Fitting a nanobody to a nitroreductase

A tyrosine sits in a loop of this Anaerolineae nitroreductase, just after a glycine and a proline, offering a binder both an aromatic ring and a stretch of backbone for hydrogen bonding. Around it are helices rich in leucine, isoleucine and phenylalanine, dotted with arginines. The binder here is a nanobody, and each trial alters the incumbent, the best design so far. All structures and binding outcomes are computed, not measured.

Target sequence: MKASNRPTRRIFLNYVRYFNKHILNRITLWLAYKGKGPYSVVTHKGRRSGRIYKTPVLASLLDESIYIPLPYGDRVDWLRNILAHDGCKIFWKGEEISASDPVVLEAETALSTLPEGRRNLFDRFEVEKFLRLTHSKQ

Starting nanobody: EVQLVESGGGLVQPGGSLRLSCAASGGTFGNYFMGWFRQAPGKEREFVAAIYVGYGATAYADSVKGRFTISADNSKNTAYLQMNSLKPEDTAVYYCAKFFFPLPSDWGQGTLVTVSS

Predicted structure:
Amino acid sequence: MKASNRPTRRIFLNYVRYFNKHILNRITLWLAYKGKGPYSVVTHKGRRSGRIYKTPVLASLLDESIYIPLPYGDRVDWLRNILAHDGCKIFWKGEEISASDPVVLEAETALSTLPEGRRNLFDRFEVEKFLRLTHSKQ
Amino acid sequence: EVQLVESGGGLVQPGGSLRLSCAASGGTFGNYFMGWFRQAPGKEREFVAAIYVGYGATAYADSVKGRFTISADNSKNTAYLQMNSLKPEDTAVYYCAKFFFPLPSDWGQGTLVTVSS
């Protein structure tokens, strides 16, 4: 076997993405609702079906903004649903938060606003795009 | 940087058992997944098993349910794959992965498992 220590990131990402939807999503949703680990849950409504879907994400909350990495790019269904409805609900650390004004950002813009630990994580994994939302407070 | 070292592969007869180990070094950002994937000659890499380290939630591919058990020892940063009732179709290079779902992951170099008479 050739001495490549890293298979192509694209091939591995595709396998994780596939199993994420069918296997790992269920585990991470359960963890998020138990308050375990770093996961939040986005609740979004399908444009065609009208059904409610729940997607686990790695949300970072900073002041009035919410940043969510898009490691699979900006053409995933859950993002399209959020854009179509100008928002979503986010379950974060035991609370449901209403979020609005979704904007897709390039990594360069989003990473400069994140805490160093998060910045290093997402930069290391070459996340190119982020979703930013605004959450309301009174 | 995360480094992953697999061990425990080898030659075994059908019906036999092996235990694979994957030792991880390097930093972490809280709890994470450790998982096993395999690639048989001429085939694409496929998922085998994963565990969420710290909480112990597990998932398995249908082809290995009931025969393989994934576990972790948090104090040693090590995941294990106990493979029982091995079949010739389990022959593959087994790769360990450490991943912070849904982000991409780091891989080990692989360990060969051969199930043959």

Numbering is sequential along each chain, with no antibody scheme. At the start, the nanobody's third binding loop, CDR3, makes backbone hydrogen bonds from Phe101 to that tyrosine, target Tyr39, and from Pro102 to target Tyr72. CDR1, CDR2 and the framework add mostly hydrophobic contacts.

The first trial combines Phe29Ser and Phe33Glu in CDR1 with Phe101Leu in CDR3, and greatly weakens predicted binding. Phe29 originally rests on target Leu121, while Phe33 and Phe101 share target Leu24 and Thr28. The variant cannot be placed reliably. Stripping out these rings and bringing a charge to a greasy surface plausibly costs too much.

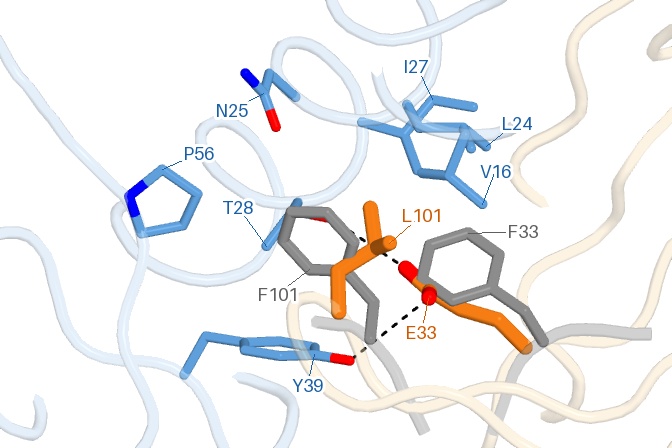
Phe101Leu and Phe33Glu, with old side chains gray, new ones orange, and target residues including Leu24, Thr28 and Tyr39 blue. Throughout, dashed lines are the polar contacts of just the one model drawn; some don't hold up in repeat predictions, and the text doesn't count them.

With Phe100Leu in CDR3, the binder is predicted to be far tighter than the incumbent. The phenylalanine lies against target Pro38, Leu58 and Leu121. Leucine keeps Pro38 and Leu58 but trades Leu121 for Tyr39. Nearby, binder Phe33 also reaches Tyr39, and binder Tyr52 moves from it to target Gly37. A smaller, branched hydrophobe seems to fit this loop better, and the change is carried forward.

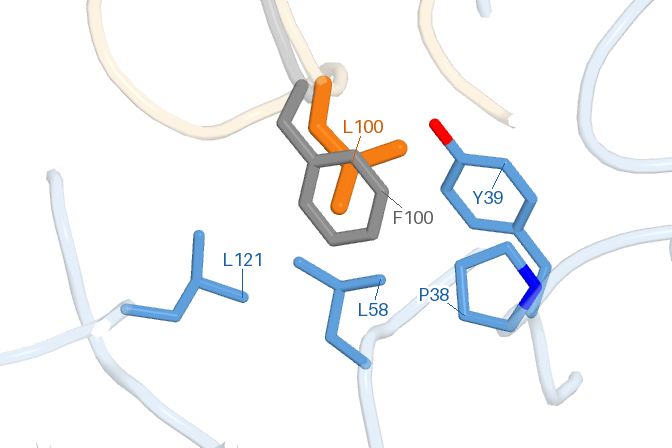
Phe100Leu with target Pro38, Tyr39, Leu58 and Leu121.

Where Tyr52Phe and Ala57Ser in CDR2 are made alongside Pro102Asp, predicted affinity drops steeply. In the incumbent, Pro102 nestles against target Leu58, Pro71 and Tyr72. No trustworthy pose emerges for the variant. Aspartate would put a charge in that nonpolar niche and loosen the backbone, although the CDR2 changes may share the blame.

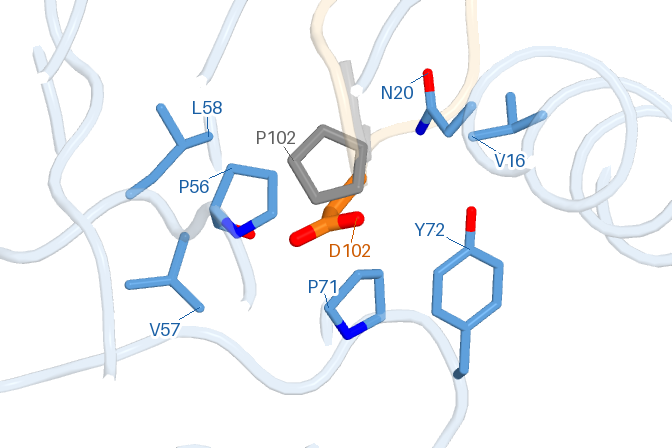
Pro102Asp with target Leu58, Pro71 and Tyr72.

Bearing Tyr52Leu, Pro102Val and Asp106Glu, the binder is expected to bind much less strongly. These changes alter the ring against target Leu31, the proline beside target Tyr72 and the salt bridge to target Arg124. Valine stays hydrophobic and glutamate stays negative, which suggests that shape matters too, but the new pose is too uncertain to show what fails.

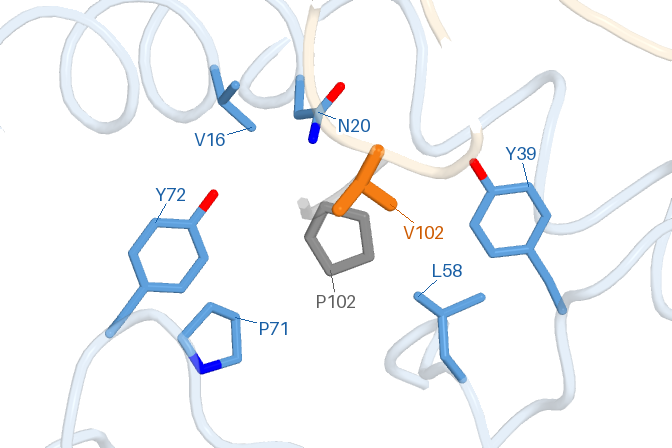
Pro102Val with target Tyr39, Leu58, Pro71 and Tyr72.

The Tyr55Met, Phe101Trp and Pro102Asn variant is modelled to bind far worse. In CDR2, methionine keeps the tyrosine's contacts with target Trp30, Leu31 and Lys36, but the pose shifts. Residue 101 leaves the target's Leu24 helix for Pro38, Leu58, Arg118 and Leu121, while Asn102 gives up target Tyr72 and hydrogen bonds to Asn20. Losing the proline may be what lets CDR3 rearrange.

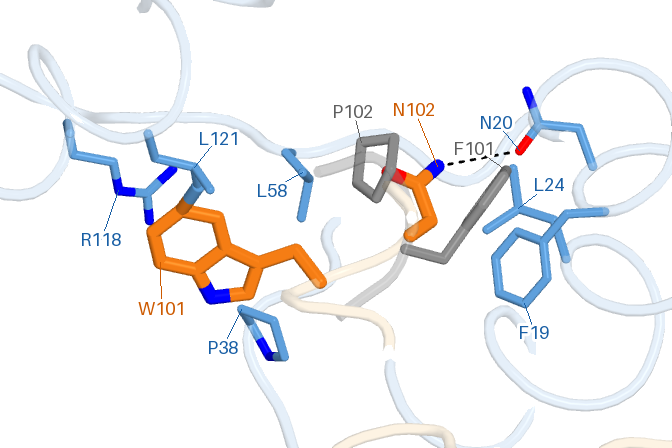
Phe101Trp and Pro102Asn with target Asn20, Leu24, Pro38 and Leu121, the old binder laid onto the new pose.

Taken together, Tyr52Phe, Tyr55Phe and Ala57Tyr are predicted to bind less tightly than the incumbent. Residue 52 trades target Gly37 for Tyr39, residue 55 loses target Trp30, and the bulky Tyr57 reaches only the target residues alanine already touches, Ile27 and Trp30. The added bulk appears to buy little, though no change is isolated.

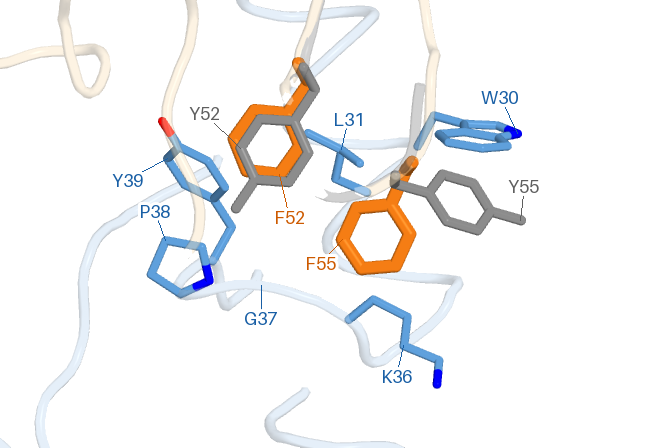
Tyr52Phe and Tyr55Phe with target Trp30, Leu31, Lys36 and Tyr39.

Ser105Val in CDR3 leaves predicted binding about unchanged. Serine and valine alike only graze target Val16, so the added hydrophobic surface probably has little to cover. The incumbent stays.

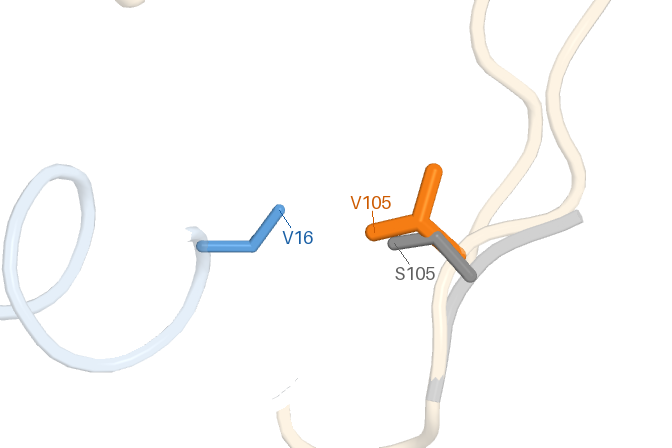
Ser105Val with target Val16.

With Tyr52Trp, Phe101Trp and Ser105Val, the binder is computed to be tighter than the incumbent. Trp52 keeps target Leu31 and Gly37 and extends over Pro38 and Tyr39. Trp101 retains target Leu24, Thr28 and the backbone bond to Tyr39, adds Val16 and Lys21, and hydrogen bonds to Asn25. Tryptophan's broad ring and polar NH suit such a mixed surface. Val105 makes no lasting contact, so the tryptophans are the likelier contributors. All three changes are carried forward.

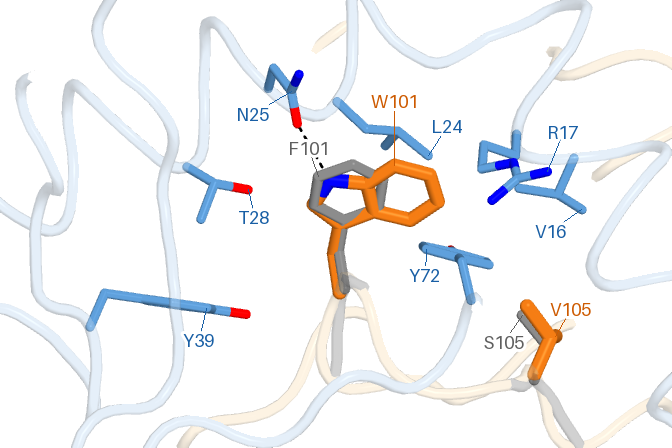
Phe101Trp and Ser105Val with target Val16, Leu24, Asn25 and Tyr39.

Where Ala57Ser is made, predicted affinity falls. Alanine's methyl rests on target Trp30, whereas serine hydrogen bonds to target Lys36. The pose shifts, and binder Phe37 and Glu44 lose target Val16 and Tyr15, respectively. The new hydrogen bond apparently does not repay the disturbed packing.

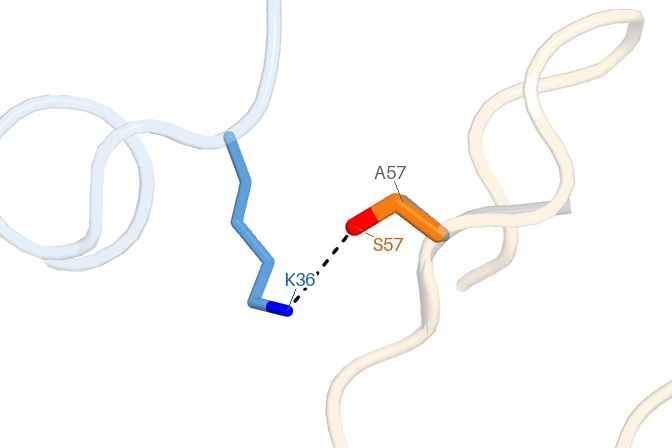
Ala57Ser with target Lys36, the old binder laid onto the new pose.

Bearing Ala57Tyr, Trp101Leu and Pro102Gly, the binder is predicted to bind far less strongly. No dependable pose is found. Leucine cannot reproduce tryptophan's hydrogen bond to target Asn25, and glycine has no ring to lay against target Leu58 and Tyr72, so a smaller, floppier CDR3 tip is a reasonable suspect.

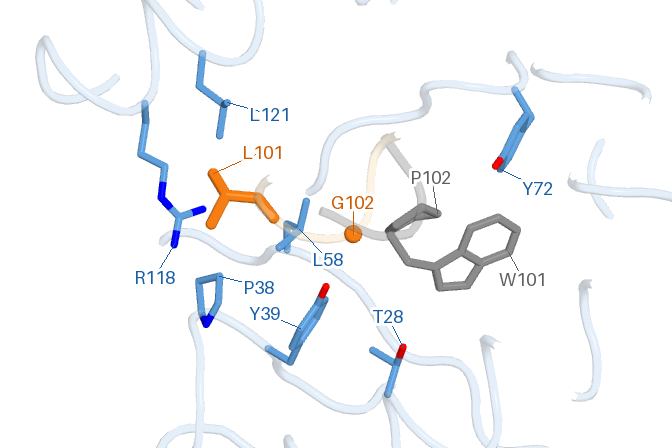
Trp101Leu and Pro102Gly with target Tyr39, Leu58 and Tyr72, the variant laid onto the earlier design's pose.

The Asn31Thr variant, altered in CDR1, is modelled to bind far worse. Asparagine has no stable partner, and threonine only brushes target Pro38. Farther away, binder Phe47 loses target Leu24 and binder Ala59 loses target Ile27. The local contacts do not explain so large a drop.

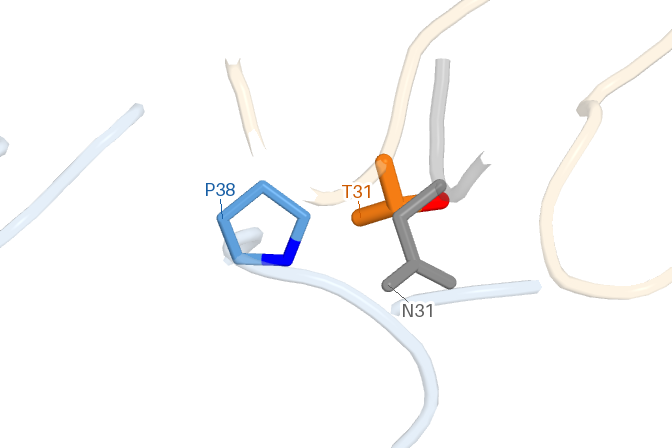
Asn31Thr with target Pro38.

Taken together, Asn31Thr, Phe33Ala and Pro104Gly are expected to bind more tightly than the incumbent. Thr31 now settles on target Pro38, while Ala33 gives up target Ile27 and Leu31. In CDR3, proline's packing against target Arg9, Leu13 and Phe125 gives way to glycine's light contact with Arg10, Ile11, Phe12 and Phe125. The pose shifts, bringing binder Tyr32 onto target Phe125, binder Phe37 onto target Leu24, and binder Arg45 into a backbone hydrogen bond with target Asn20. Since Asn31Thr fares poorly alone, its companions probably allow the nanobody to reseat. All three are carried forward.

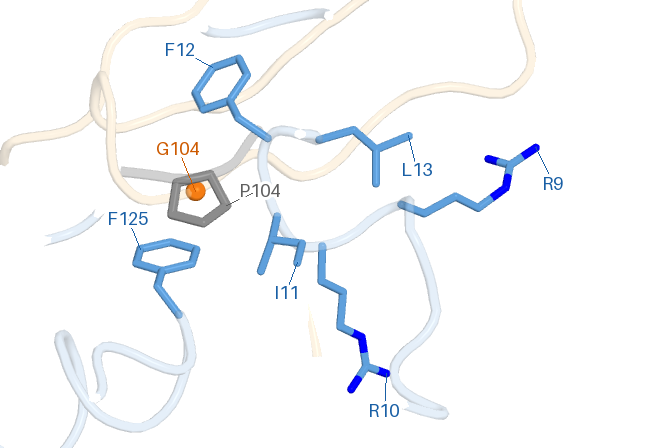
Pro104Gly with target Arg9 through Leu13 and Phe125.

Gly104Ile sharply weakens predicted binding. Despite its size, isoleucine merely skims target Leu13 and Phe125. The pose moves again, and binder Tyr32 and Arg45 lose their newly gained contacts. The incumbent's arrangement may depend on glycine's small size or backbone freedom.

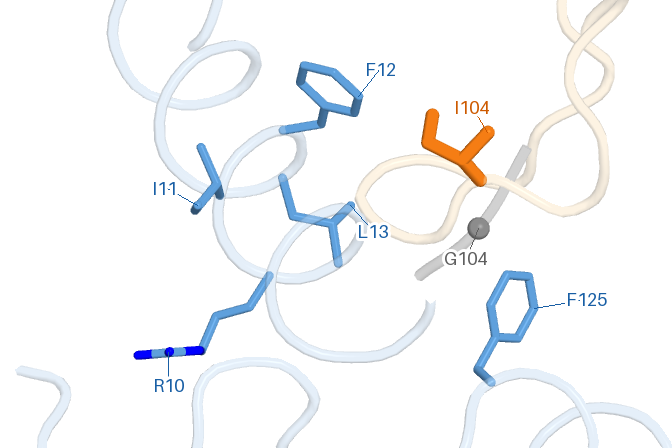
Gly104Ile with target Arg10 through Leu13 and Phe125.

With Tyr55Phe, Pro102Ile and Asp106Ala, the binder is computed to be far looser than the incumbent. Beforehand, Tyr55 lies along target Lys36 to Pro38, Pro102 meets target Pro71 and Tyr72, and Asp106 pairs with target Arg124. The variant has no reliable placement. Alanine cannot form that salt bridge, and losing proline's rigidity may add to the cost.

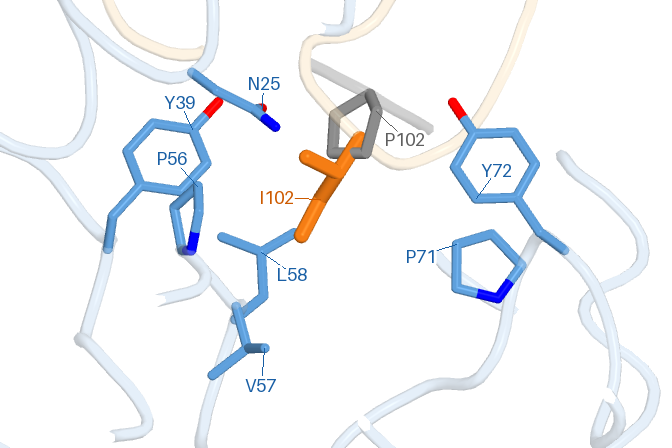
Pro102Ile with target Leu58, Pro71 and Tyr72.

Where Tyr55Gln, Phe99Ile and Trp101Tyr are made, predicted affinity falls a long way. In a shifted pose, Gln55 loses the backbone bond to target Lys36, and residue 99 in CDR3 moves from target Phe12 to Leu24. Tyr101 keeps the hydrogen bonds to target Asn25 and Tyr39 but rests only on Thr28, where tryptophan spans Phe12, Arg17, Asn20, Lys21 and Leu24. Those bonds seem insufficient without the surrounding packing.

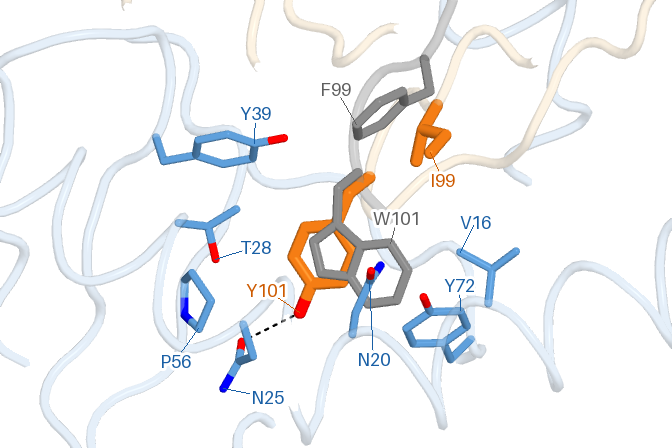
Trp101Tyr and Phe99Ile with target Asn20, Asn25, Thr28 and Tyr39.

The best design overall carries Asn31Thr, Phe33Ala, Tyr52Trp, Phe100Leu, Phe101Trp, Pro104Gly and Ser105Val. It is predicted to bind far better than the start, with a confidently modelled interface.

Final nanobody: EVQLVESGGGLVQPGGSLRLSCAASGGTFGTYAMGWFRQAPGKEREFVAAIWVGYGATAYADSVKGRFTISADNSKNTAYLQMNSLKPEDTAVYYCAKFLWPLGVDWGQGTLVTVSS

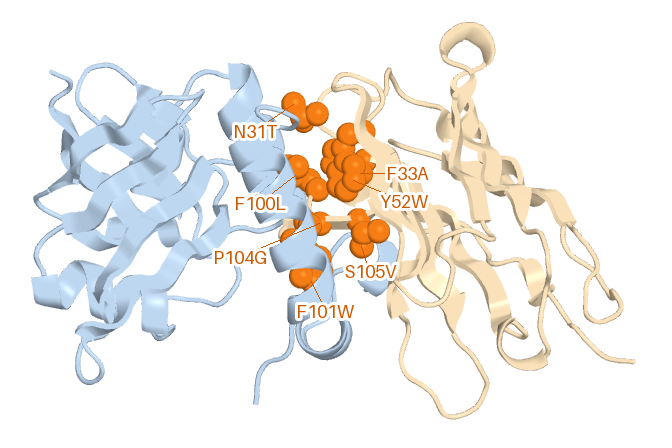
The whole final complex, with the target pale blue, the binder pale orange and side chains that differ from the start as orange spheres.

For this target, the predictions favor a hydrophobic, closely fitted CDR3. That means leucine at 100 against target Leu58, tryptophan at 101 bonding to target Asn25 and Tyr39, and proline at 102 beside target Pro71 and Tyr72. Leu103, never varied, lies against target Phe122 and Phe125, and Asp106 pairs with target Arg124. The final pose prefers glycine to isoleucine at 104. In CDR2, the favored design has tryptophan at 52, tyrosine at 55 and a small, nonpolar alanine at 57, while framework Phe37 and Phe47 cover the target's Leu24 helix.

The predictions argue against serine at 57 and against threonine at 31 without its companion changes. They also disfavor every combination tried that replaces Pro102 or Asp106 or shrinks residue 101, though none of those changes is tested alone.